Q: The target is a bacterial DUF3783 domain-containing protein, with this sequence: MEKGEFQKVDKSEQKMYGPWKLLVCGYSVEEQEPFLSFLEALNFKDLPVVFVTEEDLQISLEALLKRGDKEGFGAASTMTRTAILSGFTHNDLHRLISGYRQYQLPEQLWATVTPVSEKWPIAVLLEELSKEAQAMKKLRKAKAEQRV

The starting binder is: QEELSEEEEEELEILAQMLLRMFFLSGGNPSGLEEFIQQFPELAEFMKDSELFQEVIQYFLERFQ

A: Every structure and binding change discussed here is a computed prediction, not a measurement.

Q: Binder Phe64, in helix 4, rests against target Trp120 and Glu128. Does phenylalanine 64 to isoleucine make a better binder?

A: No, it is predicted to make a worse one. Ile64 holds no steady contact, perhaps because it lacks the ring's reach. The starting design stays.

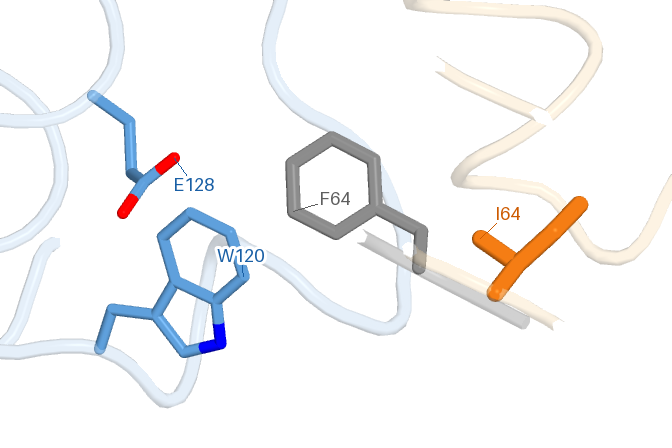
Phenylalanine 64 to isoleucine, with the old side chain gray, the new one orange, and target Trp120 and Glu128 blue. Here and below, any dashes link polar atoms that lie close in one sampled model; a bond that most other predictions lack is treated as absent in the text.

Q: My colleague thinks phenylalanine 64 to tyrosine, at the same spot, binds more poorly than the start. Is that true?

A: No, predicted binding is stronger. The ring stays against target Trp120, and hydrogen bonds to target Glu128 and Glu132 appear, so the added hydroxyl probably explains the gain. This becomes the best design so far.

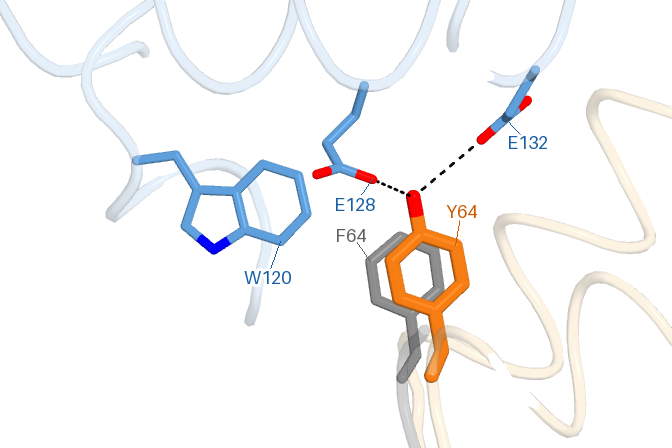
Phenylalanine 64 to tyrosine, beside target Trp120, Glu128 and Glu132.

Q: Binder Leu25, in helix 1, touches target Thr114 and Trp120. Would leucine 25 to asparagine tighten or loosen the grip?

A: Loosen it, in the prediction. Asn25 hydrogen bonds to target Thr114 and the Ser117 backbone and touches Val116, but leaves Trp120. Binder Tyr64 also loses its bond to target Glu128. Polar contacts seem a poor trade for nonpolar packing here, and leucine stays.

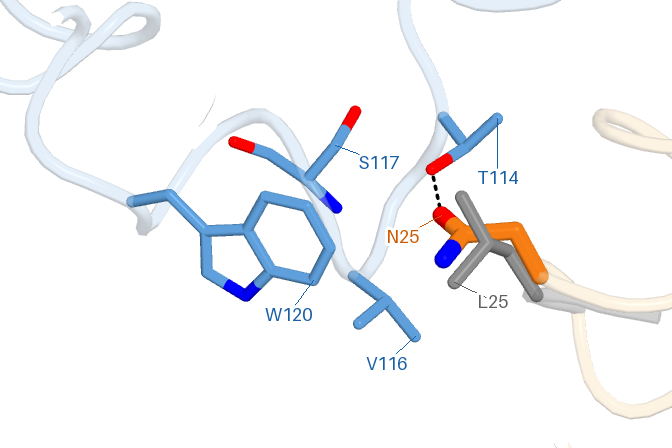
Leucine 25 to asparagine, among target Thr114, Val116, Ser117 and Trp120.

Q: Binder Arg21, in helix 1, bonds to the target's Trp110 backbone, touches Leu129 and pairs with Glu132. Binder Glu51, in helix 4, pairs with target Lys143. Do arginine 21 to lysine and glutamate 51 to phenylalanine together strengthen binding?

A: No, modelled binding gets far weaker, and neither is kept. Lys21 retains the target Leu129 and Glu132 contacts but misses the backbone bond, Phe51 finds no lasting partner, and the binder shifts. Either edit could be responsible.

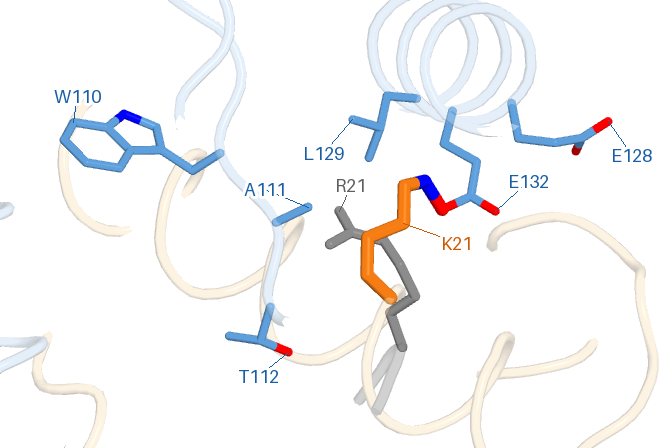
Arginine 21 to lysine, near target Trp110, Leu129 and Glu132.

Q: Back beside target Thr114 and Trp120, does the leucine 25 to phenylalanine variant bind more tightly than the best design so far?

A: No, it is computed to bind less tightly and is dropped. Phe25 touches the same pair, but binder Gln17 and Met22 lose contacts with target Glu132 and Thr114, respectively. Polar contacts form elsewhere, yet the bulkier ring may unsettle helix 1.

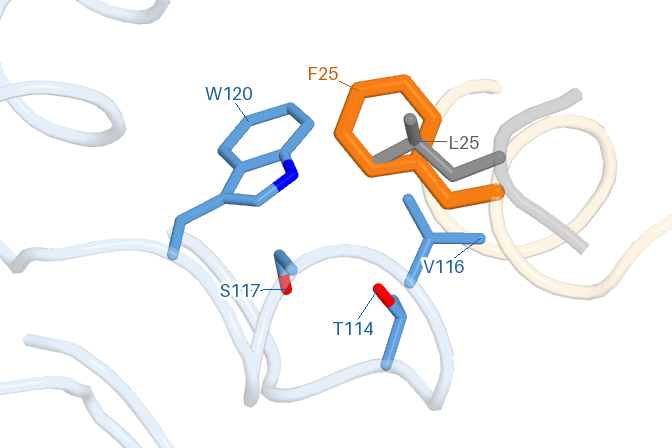
Leucine 25 to phenylalanine, with target Thr114 and Trp120.

Q: Does leucine 25 to valine make a better binder when paired with glutamine 38 to asparagine, at a helix 2 position without steady target contact?

A: No, it is predicted to be about the same, so neither is adopted. Val25 sits against target Val116 and Trp120, while Asn38 stays unengaged. A smaller aliphatic side chain appears tolerable at position 25.

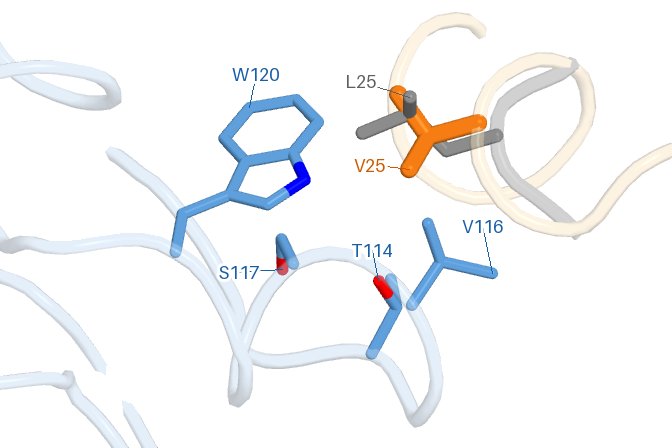
Leucine 25 to valine, with target Thr114, Val116 and Trp120.

Q: Binder Phe60, in helix 4, lies against target Glu132. My colleague expects phenylalanine 60 to arginine to weaken binding. Do you agree?

A: Yes, the predicted loss is large, and phenylalanine stays. The variant cannot be placed reliably on the target, so its contacts are unknown. Arginine might seem suited to a nearby glutamate, but the ring's packing may matter more.

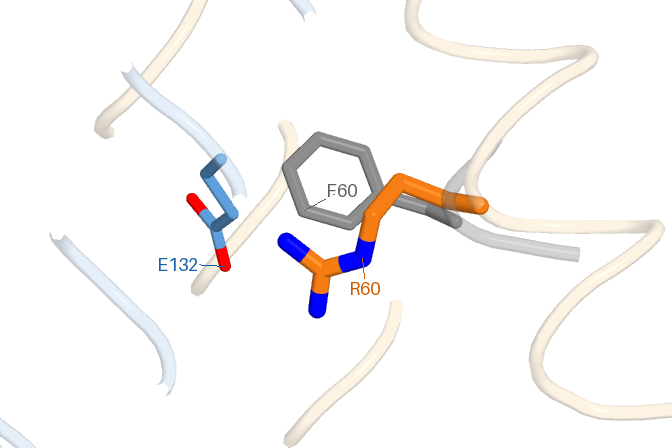
Phenylalanine 60 to arginine, overlaid on the earlier design's pose beside target Glu132.

Q: Binder Leu15, in helix 1, touches target Leu93, His94 and Ile97, while binder Tyr64 engages target Trp120, Glu128 and Glu132. Would leucine 15 to tryptophan with tyrosine 64 to histidine tighten or loosen the grip?

A: The modelled grip loosens greatly, so both are discarded. Trp15 meets target His90 and Leu93 instead, and His64 has no stable contact. Excess bulk at 15, lost reach at 64, or both could explain it.

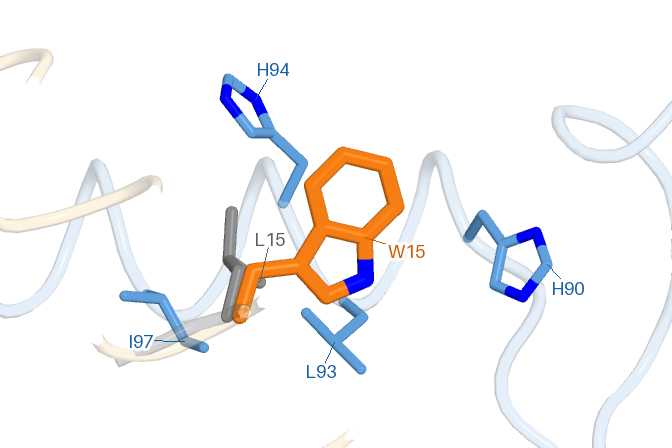
Leucine 15 to tryptophan, facing target His90, Leu93, His94 and Ile97.

Q: Does leucine 25 to tyrosine, again at the contact with target Thr114 and Trp120, strengthen binding?

A: No, predicted binding gets much weaker, and leucine remains. Tyr25 keeps both contacts, adds target Ser117 and hydrogen bonds to target Glu132, which loses its bond with binder Gln17. As with phenylalanine, the ring may be too large.

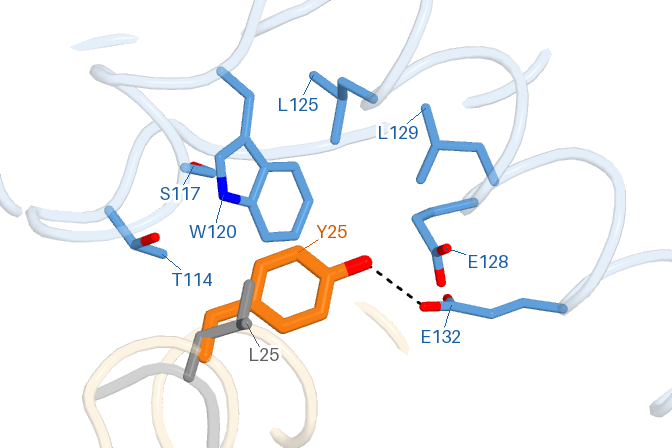
Leucine 25 to tyrosine, among target Thr114, Ser117, Trp120 and Glu132.

Q: Binder Glu42, in helix 3, only grazes target His94. Does the glutamate 42 to alanine variant bind more tightly?

A: No, it is expected to bind about as tightly and is not kept. Ala42 makes no steady contact, and a few contacts rearrange elsewhere. The glutamate probably contributes little.

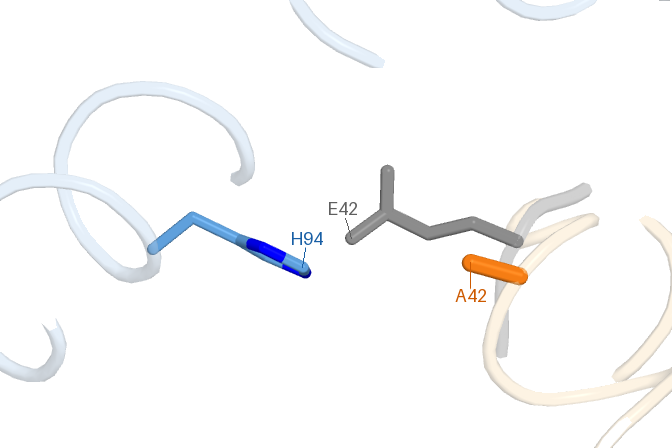
Glutamate 42 to alanine, near target His94.

Q: Does tyrosine 64 to asparagine, replacing the side chain that meets target Trp120, Glu128 and Glu132, improve the binder?

A: No, the prediction is worse, so tyrosine stays. Asn64 holds none of those contacts. It can form hydrogen bonds, but is probably too short to make them here.

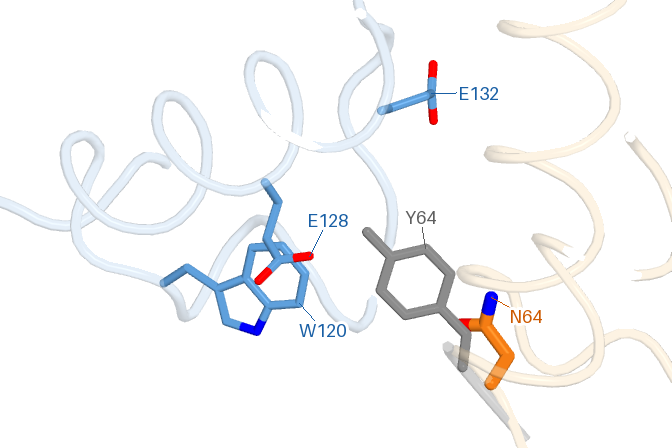
Tyrosine 64 to asparagine, with target Trp120, Glu128 and Glu132.

Q: Binder Glu42 brushes target His94, and binder Glu55, in helix 4, leans on target Leu139. My colleague suspects that glutamate 42 to glutamine with glutamate 55 to aspartate binds more poorly. Does it?

A: No, it is predicted to bind more strongly, and both edits join Tyr64 in the best design so far. Gln42 still only brushes His94, while Asp55 keeps Leu139 and adds a salt bridge to target Lys143. Binder Glu11 gains a hydrogen bond to target His94, and the binder's Leu25 backbone bonds to target Thr114 and Val116. The salt bridge may help, but neither edit can be credited alone.

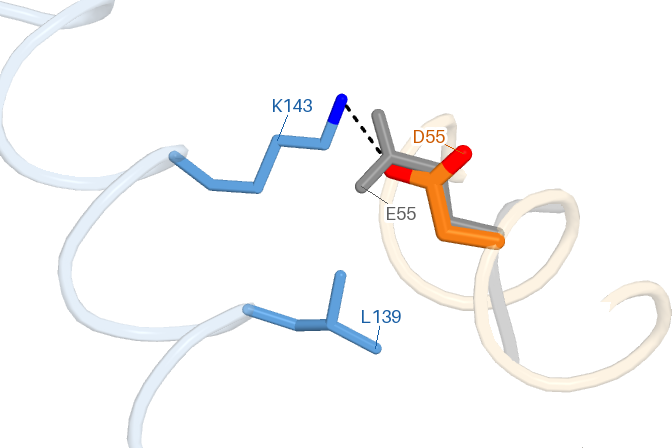
Glutamate 55 to aspartate, beside target Leu139 and Lys143.

Q: Binder Gln17, in helix 1, now touches target Met136 and hydrogen bonds to Arg140. Would glutamine 17 to arginine tighten or loosen the grip?

A: It loosens the computed grip, so glutamine stays. Arg17 gives up both partners for a salt bridge with target Glu132. That glutamate already pairs with binder Arg21, so another positive charge may not repay the loss.

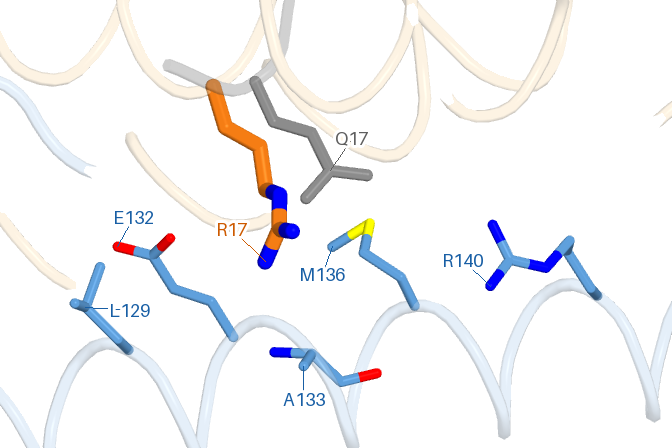
Glutamine 17 to arginine, with target Glu132, Met136 and Arg140.

Q: Take that same glutamine, plus binder Arg21 with its hold on target Trp110, Leu129 and Glu132. Do glutamine 17 to tyrosine and arginine 21 to threonine strengthen binding?

A: No, predicted binding falls sharply, and neither carries forward. Tyr17 lies along target Glu132, Ala133 and Met136, bonding to the Glu132 backbone. Thr21 merely touches Glu132. Both variants lacking Arg21 lose the Trp110 backbone bond and fare badly, which suggests it matters, though each carries another edit.

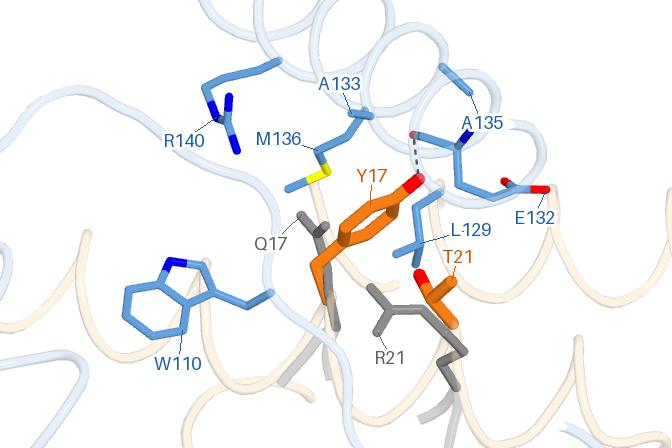
Glutamine 17 to tyrosine and arginine 21 to threonine, near target Trp110, Glu132, Ala133 and Met136.

Q: Binder Glu51 forms a salt bridge with target Lys143. Does the glutamate 51 to aspartate variant bind more tightly than the best design so far?

A: No, modelled binding is comparable, and the edit is left out. The shorter Asp51 scarcely reaches Lys143, which may cost little because binder Asp55 also pairs with it.

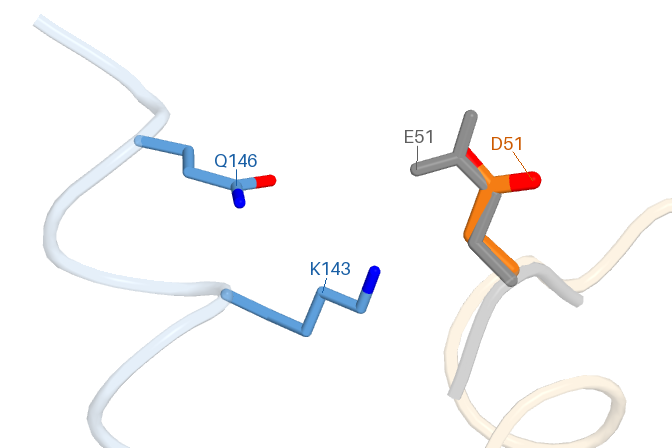
Glutamate 51 to aspartate, near target Lys143 and Gln146.

Q: Binder Glu11, in helix 1, bonds to target His94 and Ser98 and touches Arg101. Binder Arg63, in helix 4, pairs with target Glu128 but sits near the like-charged Lys131. Do glutamate 11 to glutamine and arginine 63 to asparagine make a better binder?

A: No, a far worse one by prediction, so both are dropped. No dependable binding arrangement emerges from which to read contacts. Removing charges that complement the target may be the cause, but the edits cannot be separated.

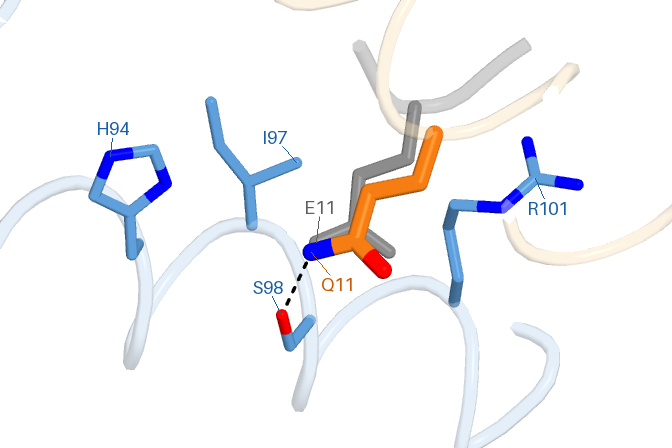
Glutamate 11 to glutamine, with target His94, Ile97, Ser98 and Arg101.

Q: In helix 4, binder Val56 touches target Met136, and binder Phe60 touches target Glu132. Does valine 56 to proline with phenylalanine 60 to glycine bind more poorly, as my colleague believes?

A: Yes, it is predicted to bind far more poorly and is set aside. Neither new residue holds a contact, and although other helix 4 residues gain some, binder Ile14 loses target Ile97 and Arg101. Proline and glycine both tend to destabilize helices, which may compound the lost packing.

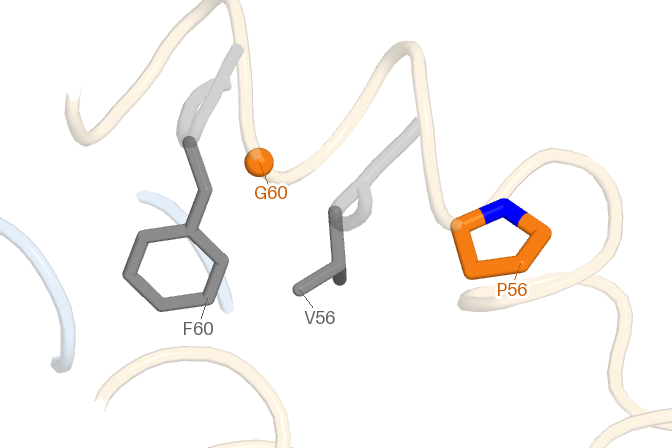
Valine 56 to proline and phenylalanine 60 to glycine, with the old binder overlaid on the new pose and no target residue near enough to draw.

Q: Which design is best overall?

A: The one combining phenylalanine 64 to tyrosine, glutamate 42 to glutamine and glutamate 55 to aspartate. It is predicted to bind far better than the start, with a confidently modelled interface. Its sequence is: QEELSEEEEEELEILAQMLLRMFFLSGGNPSGLEEFIQQFPQLAEFMKDSELFQDVIQYFLERYQ

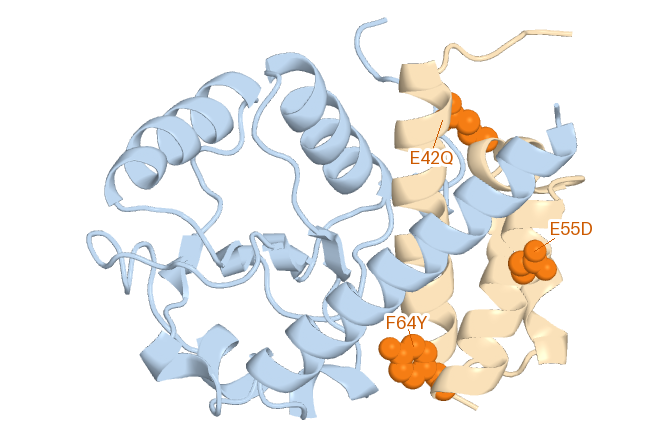
The final complex, with the target pale blue, the binder pale orange, and side chains that differ from the start as orange spheres.

Q: What does this target want from a binder?

A: The predictions favor an interface carried by binder helices 1 and 4, with nonpolar packing bordered by complementary charges. In helix 1, Ile14, Leu15 and Met18 cover the target patch around Leu93, His94, Ile97 and Trp110, though none is tested alone. Binder position 25 suits a modest aliphatic side chain against target Trp120, glutamine is preferred to arginine at 17, and arginine seems valuable at 21.

In helix 4, the predictions favor phenylalanine at 60 and tyrosine at 64, whose ring meets target Trp120 while it hydrogen bonds to target Glu128. Acidic binder residues at 10, 11, 13, 51 and 55 face the target's Arg101, Arg140 and Lys143, and binder Arg63 pairs with target Glu128. Aspartate at 55 is favored in combination with glutamine at 42.

The predictions argue against aromatic rings or asparagine at binder position 25, shorter side chains at 64 and arginine at 60. Paired edits also caution against tryptophan at 15, replacing Arg21, neutralizing 11 and 63 together, and putting helix breakers in helix 4. A new hydrogen bond or salt bridge does not ensure better predicted binding when it displaces existing contacts.